The starting design is a 65-residue minibinder built on β-strands, and it has no well-defined predicted position on its target, the hydroxyphenylacetyl-CoA thioesterase PaaI from Pseudomonadota. All structures and effects described here are computed, not measured.

Target sequence: MNDVAERVKGLAARDPFVTLLGAQCVEAGPGMAVVRMTVGEQHMNFNGTCHGGVIFSLADTAFGLASNSHGRLAAAIDAHIGFTAPARAGESLTASARELNRSNRIGTYRVDVRRDDDGLVAAFTGTVYITGREHS

Starting binder sequence: SATLTYEDEFEDDDGTVYLFKFQFSNGDWATLFIVFDDDGNYELVLTLYDKDNNLLSLIYASYRK

A model of the two together, with the target as the first chain:
Amino acid sequence: MNDVAERVKGLAARDPFVTLLGAQCVEAGPGMAVVRMTVGEQHMNFNGTCHGGVIFSLADTAFGLASNSHGRLAAAIDAHIGFTAPARAGESLTASARELNRSNRIGTYRVDVRRDDDGLVAAFTGTVYITGREHS
Amino acid sequence: SATLTYEDEFEDDDGTVYLFKFQFSNGDWATLFIVFDDDGNYELVLTLYDKDNNLLSLIYASYRK
Repeated sequence: MNDVAERVKGLAARDPFVTLLGAQCVEAGPGMAVVRMTVGEQHMNFNGTCHGGVIFSLADTAFGLASNSHGRLAAAIDAHIGFTAPARAGESLTASARELNRSNRIGTYRVDVRRDDDGLVAAFTGTVYITGREHS
Repeated sequence: SATLTYEDEFEDDDGTVYLFKFQFSNGDWATLFIVFDDDGNYELVLTLYDKDNNLLSLIYASYRK
């Protein structure tokens, strides 16, 4: 539904942390969001690869957008990430979030973070508590 | 073999969430979330992962009085 995609992209556009990362939501729908960024010098760790915290933050962004795509406020209560490959300056990263399950109170999401060559950089799982409150 | 730990709980106006984590000797792991409301209804999600964090199984169940 185009209305969902526009609303979710709007959430991303208004998020100061998403702006700080240099990330953009490029696709969204019910229970899904795709967020992309290019790794810059500001994202490096002391070993010269993309900081794991940046990779986590990109995945968390996609997770937050997907989990909040249904119109009710959903708050993260757990997240797990496994790092499988490094990312380097100049590479583009795509975090693709999908809904594994959504009950009345609990939503479970998977996010894969991949490079343009389709190499898996991280596998993220997040759980939200779904409140009774609506997004405005 | 398996190790079960009570990890945390989260409370809001509508109920309480419990989190349990399972770590298996072969490297597989799982999480269990249980939400109870004030009326004794509950929902649970059990999710199983392999050592490489691939999703192996997801089980959802609920009970309403």

Each round makes changes to the parent sequence, meaning the best binder so far, and is judged against it.

## Round 1: Asn53Thr

Loop residue Asn53 has no assignable partner in the unplaced binder. With Asn53Thr, the binder ends up predicted to bind about as well as before. Thr53 rests against target His80 and makes a backbone hydrogen bond to target Arg110, but these contacts bring no advantage and the change is dropped.

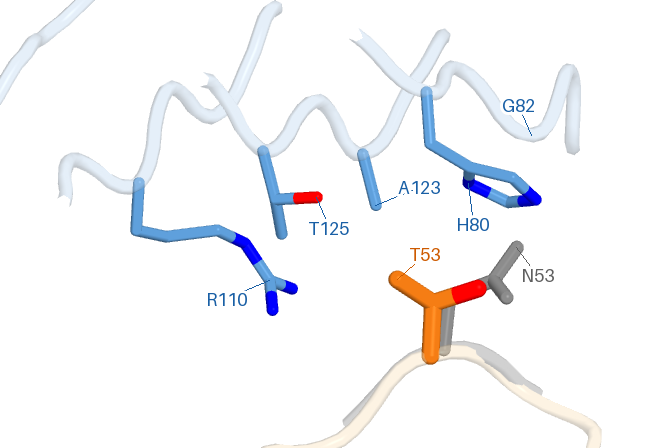
Asn53Thr near target His80 and Arg110, with the old side chain gray, the new one orange and target residues blue. Here and below, any dashes link polar atoms that lie close in one sampled model; only those that persist from model to model count as bonds in the text.

## Round 2: Asn26Ser/Tyr60Phe

Asn26, in a loop, and Tyr60, on strand 5, likewise lack defined contacts. Shortening the first and removing the hydroxyl of the second tends to leave predicted binding alone. The binder still finds no settled position, and the parent sequence stands.

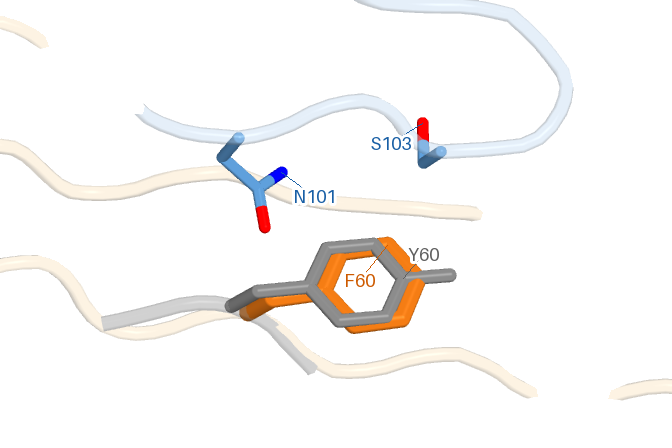
Tyr60Phe with target Asn101 and Ser103.

## Round 3: Leu19Ile/Phe33Ile

Leu19 and Phe33 lie on strands 2 and 3, also without defined partners. The modelled interaction between the target and the Leu19Ile/Phe33Ile variant benefits, making this the parent sequence. The binder now docks on the target's strands, with Ile19 against target Ile77 and Asp78, and Ile33 against target Ile77 and Thr127. Isoleucine is β-branched and favors strands, so the pair plausibly presents a firm nonpolar patch, although neither change can be credited alone.

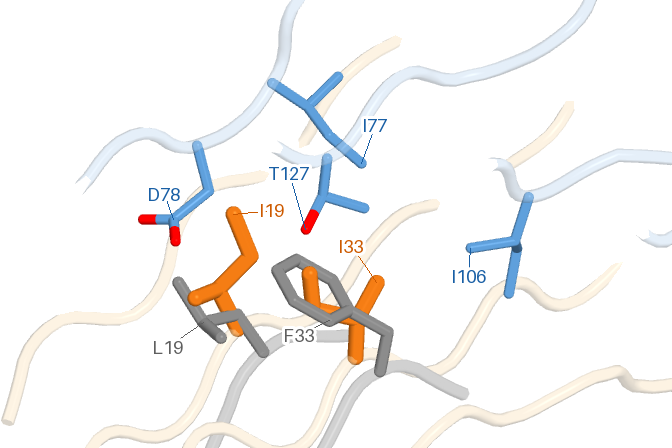
Leu19Ile/Phe33Ile with target Ile77, Asp78, Ile106 and Thr127.

## Round 4: Leu58His

Leu58, on strand 5, lies against target Leu100, Asn101 and Thr108. As a result of Leu58His, predicted affinity decreases, and leucine stays. The variant loses its defined placement, probably because a flat, polar imidazole is a poor substitute for an aliphatic side chain beside the target's leucine.

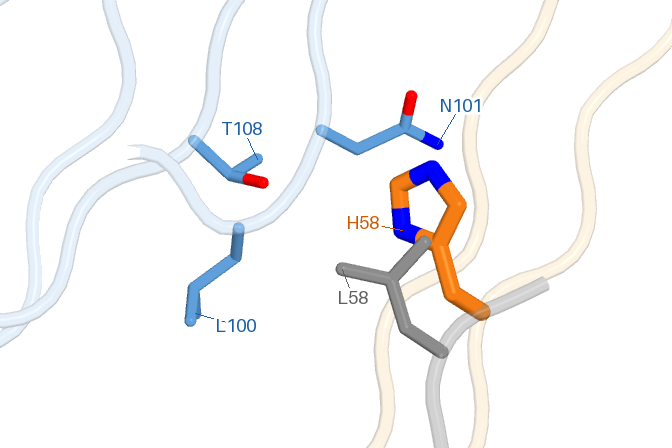
Leu58His with target Leu100, Asn101 and Thr108.

## Round 5: Tyr6Phe/Thr31Ile

Tyr6, on strand 1, makes no consistent target contact, while Thr31, on strand 3, grazes target Asp78. In summary, Tyr6Phe/Thr31Ile is a predicted setback and is discarded. Each change removes a hydroxyl, but the variant cannot be placed reliably, leaving no contacts to show which is responsible.

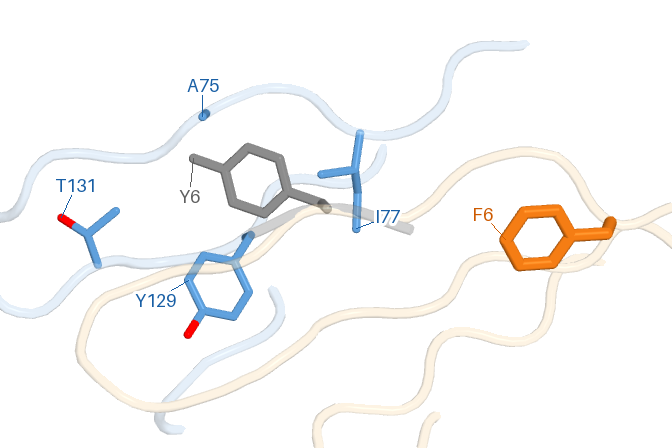
Tyr6Phe, overlaid on the parent's pose, with target Ile77 and Tyr129.

## Round 6: Ala2Val/Phe10Met

On strand 1, Ala2 has no stable partner and Phe10 leans on target Tyr129. As for Ala2Val/Phe10Met, computed binding ends up much as before, and the parent sequence is retained. Neither new residue holds a target contact, suggesting that the aromatic pairing is dispensable at this stage.

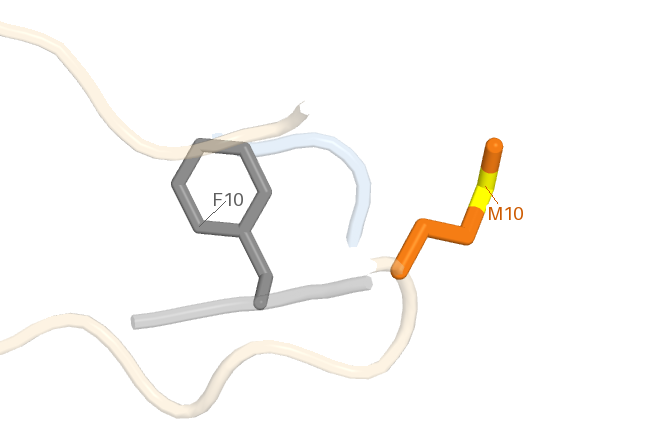
Phe10Met, with the parent overlaid on the variant's pose.

## Round 7: Lys21Ile

Lys21, on strand 2, forms a salt bridge with target Asp78. Consider Lys21Ile, which tends to worsen predicted binding and is not kept. The binder no longer has a clear docking position. Loss of the charge pair could contribute, as could placing a wholly nonpolar side chain near the target's carboxylate.

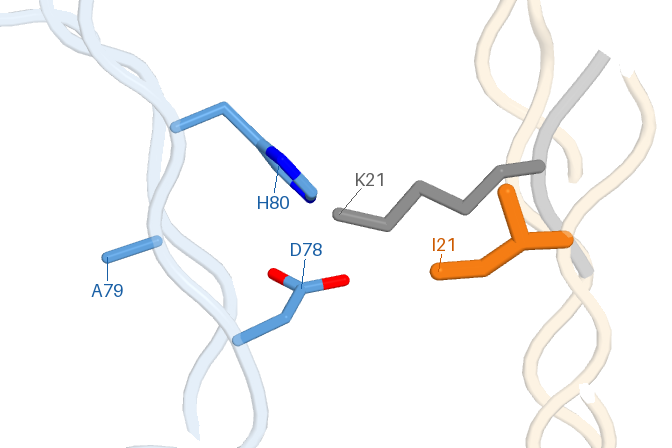
Lys21Ile with target Asp78, Ala79 and His80.

## Round 8: Gly15Asp

Gly15, on strand 2, only brushes target Arg105 and Tyr129. The predicted interaction with the Gly15Asp variant benefits, and the change is carried forward. Asp15 forms a salt bridge with that arginine and both packs against and hydrogen-bonds to the tyrosine, while binder Ile33 gains contact with target Ile106. A short carboxylate seems well suited to engaging both polar neighbors where glycine offers no side chain.

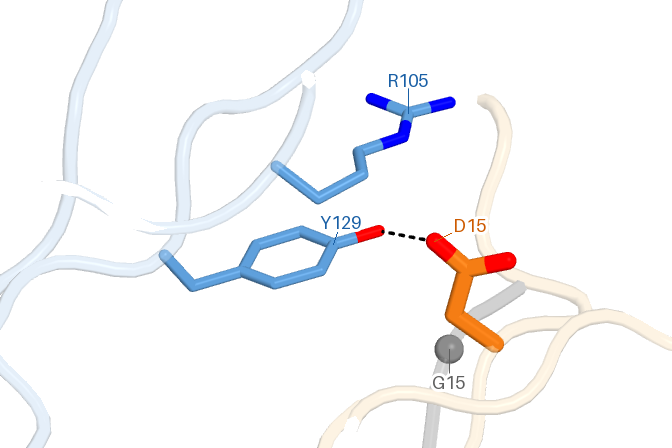
Gly15Asp with target Arg105 and Tyr129.

## Round 9: Asn54Met

Loop residue Asn54 has no persistent contact with the target. With Asn54Met, expected affinity increases, and methionine enters the parent sequence. It settles on target Gly82 and Ala123, whose small size probably leaves room for a flexible nonpolar chain.

More distant shifts may also matter. Binder Asp12 gains packing and a hydrogen bond with target Tyr129, and binder Asp13 a salt bridge with target Arg133. Meanwhile, binder Ile19, Ile33 and Glu43 lose their packing against target Ile77, Ile106 and Asn104, respectively.

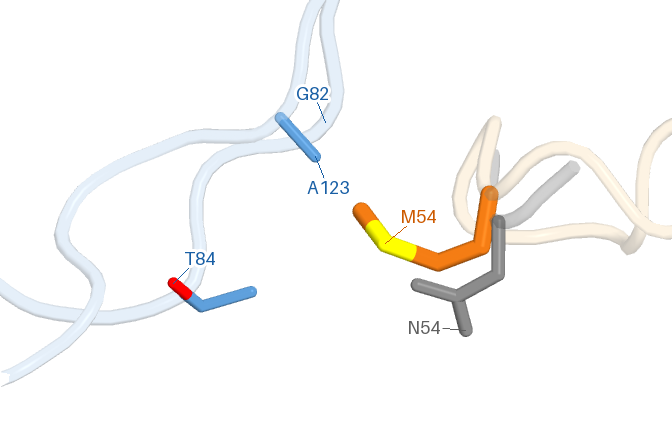
Asn54Met with target Gly82, Thr84 and Ala123, the parent overlaid on the variant's pose.

## Round 10: Trp29Phe/Leu44Gln

Trp29, on strand 3, rests on target His80, and Leu44, on strand 4, skims target Ile106. Taken together, Trp29Phe/Leu44Gln is a computed improvement, and both changes are kept. Phe29 and Gln44 preserve those contacts, while binder Glu43 regains target Asn104. The smaller ring may fit the histidine better, but such similar contacts neither explain the gain nor assign it to one change.

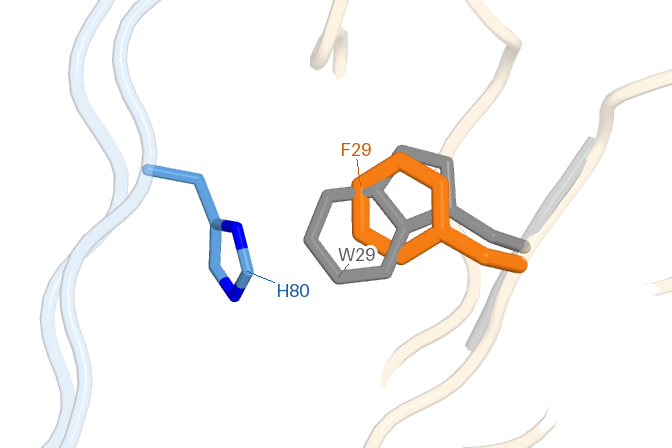
Trp29Phe with target His80.

## Round 11: Phe10Leu/Lys21Glu

Phe10 now touches target Ile77 and Tyr129, and Lys21 still pairs with target Asp78. As for Phe10Leu/Lys21Glu, the binder ends up with far worse predicted binding, and both are rejected. Leu10 holds neither of the ring's contacts, and Glu21 merely grazes target His80. Repulsion between glutamate and the target's aspartate is a likely cause, possibly compounded by the lost packing.

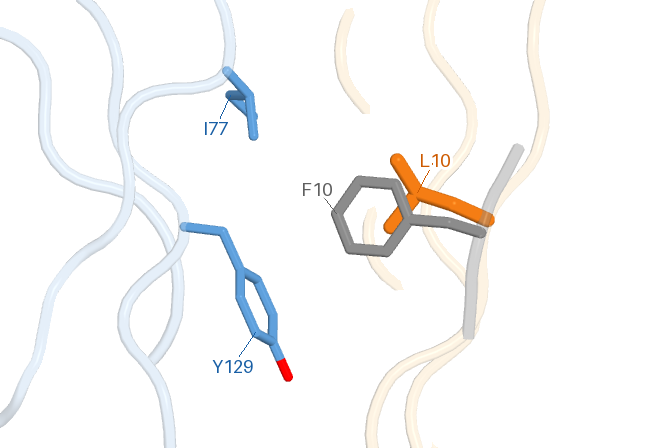
Phe10Leu with target Ile77 and Tyr129.

## Round 12: Asp15Trp/Glu43Asp

Asp15 engages target Arg105 and Tyr129. Glu43, on strand 4, touches target Asn104 and hydrogen-bonds to target Ser103 and the Arg105 backbone. Consider Asp15Trp/Glu43Asp, which greatly worsens modelled binding and is set aside.

Trp15 lies against the arginine but forfeits the salt bridge and the tyrosine contacts, whereas Asp43 keeps the glutamate's hydrogen bonds. This points toward position 15 without isolating it. Binder Phe10, Lys21 and Leu58 also lose their respective links to target Ile77, Asp78 and Asn101, although binder Ile19 recovers Ile77.

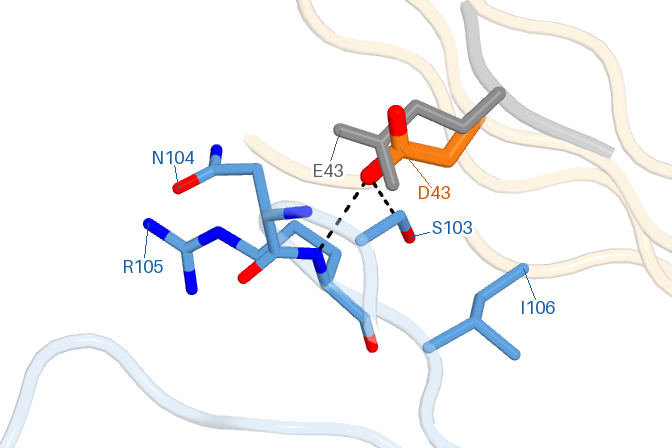
Glu43Asp with target Ser103, Asn104, Arg105 and Ile106.

## Round 13: Lys21Thr

Here a small polar residue replaces the lysine paired with target Asp78. The computed interaction with the Lys21Thr variant is essentially unaffected, and the parent sequence stands. Thr21 has no lasting target contact, so the salt bridge appears dispensable here. The earlier isoleucine result may reflect its hydrophobicity, or a parent with fewer supporting contacts.

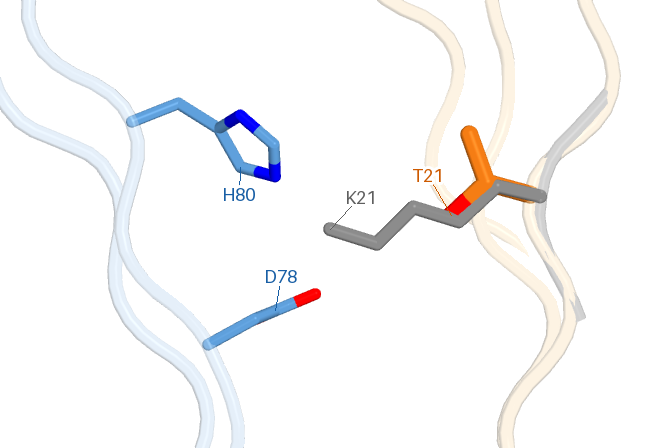
Lys21Thr with target Asp78 and His80.

## Round 14: Thr31His

Thr31 lightly touches target Asp78 and His80. As a result of Thr31His, predicted affinity decreases sharply, and the change is dropped. Yet His31 packs against and hydrogen-bonds to both residues, and binder Ile19 regains target Ile77. The contacts do not explain the loss, though burying polar groups may cost more than the new bonds repay.

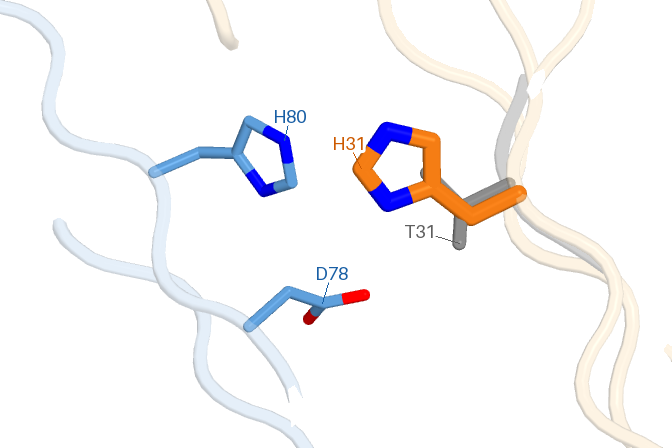
Thr31His with target Asp78 and His80.

## Round 15: Asp15Ala/Thr31Tyr

Asp15 bridges target Arg105 and Tyr129, while Thr31 sits at the edge of target Asp78 and His80. In sum, Asp15Ala/Thr31Tyr is predicted to be neutral and is not adopted. Ala15 scarcely reaches the aspartate's partners, but binder Asp14 takes over the salt bridge, and Tyr31 rests on target His80. Binder Ile19 replaces Phe10 on target Ile77, and the salt bridge from binder Lys21 disappears. The neighboring aspartate may cushion the loss, or the two changes may offset each other.

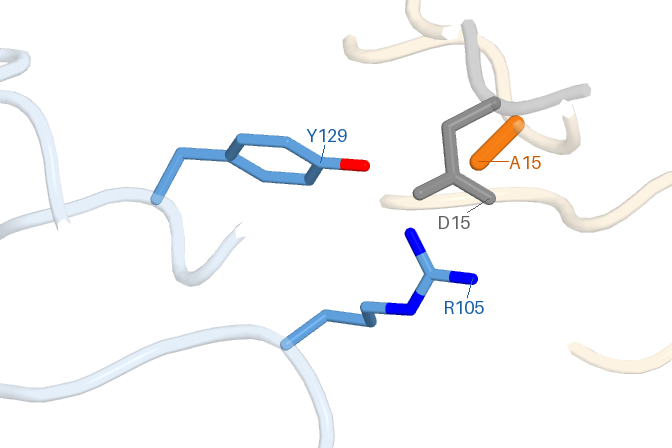
Asp15Ala with target Arg105 and Tyr129.

## Round 16: Tyr6Leu/Thr31Ile

Tyr6 still lacks a regular partner, and Thr31 makes only glancing contact with target Asp78 and His80. With Tyr6Leu/Thr31Ile, the binder ends up predicted to bind better, and both changes are kept. Ile31 packs against both target residues, while Leu6 makes no consistent contact. Binder Ile19 recovers target Ile77, and binder Lys21 loses its salt bridge.

Isoleucine may help by adding surface while preserving threonine's branching. However, the same change accompanies a setback in round 5, so the residue at position 6 or the intervening changes probably matter.

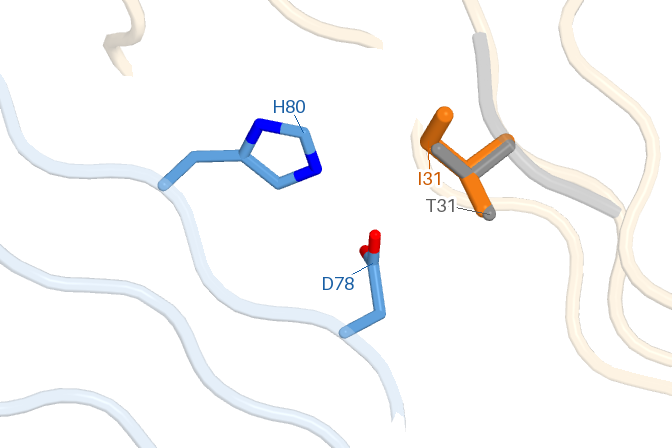
Thr31Ile with target Asp78 and His80.

## The resulting interface

The round 16 variant is the best design overall, with a confidently modelled interface and far better predicted binding than the start. It carries Tyr6Leu/Gly15Asp/Leu19Ile/Trp29Phe/Thr31Ile/Phe33Ile/Leu44Gln/Asn54Met.

Final binder sequence: SATLTLEDEFEDDDDTVYIFKFQFSNGDFAILIIVFDDDGNYEQVLTLYDKDNMLLSLIYASYRK

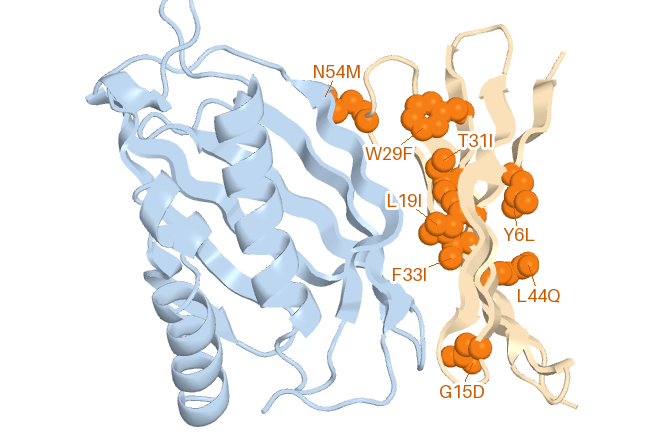
The final complex, with the target pale blue, the binder pale orange and side chains that differ from the start as orange spheres.

The predictions favor nonpolar side chains across the target's strands. Binder Phe10, Ile19 and Ile33 gather on target Ile77, while binder Phe29, Ile31 and Tyr49 meet target His80. Binder Met54 covers target Ala123, and binder Leu58 lies against target Leu100, Asn101 and Thr108.

Toward the target's loops, they favor carboxylates. Binder Asp15 engages target Arg105 and the nearby Tyr129, binder Asp12 and Asp13 pair with target Arg133, and binder Glu43 hydrogen-bonds to the target loop containing Ser103.

They disfavor histidine at binder positions 31 and 58 and isoleucine at 21, along with the combinations Phe10Leu/Lys21Glu, Asp15Trp/Glu43Asp and, in an early parent, Tyr6Phe/Thr31Ile. Around target Asp78 and His80, the preferred design relies on packing, and neither a salt bridge nor added hydrogen bonds there ensures better predicted binding.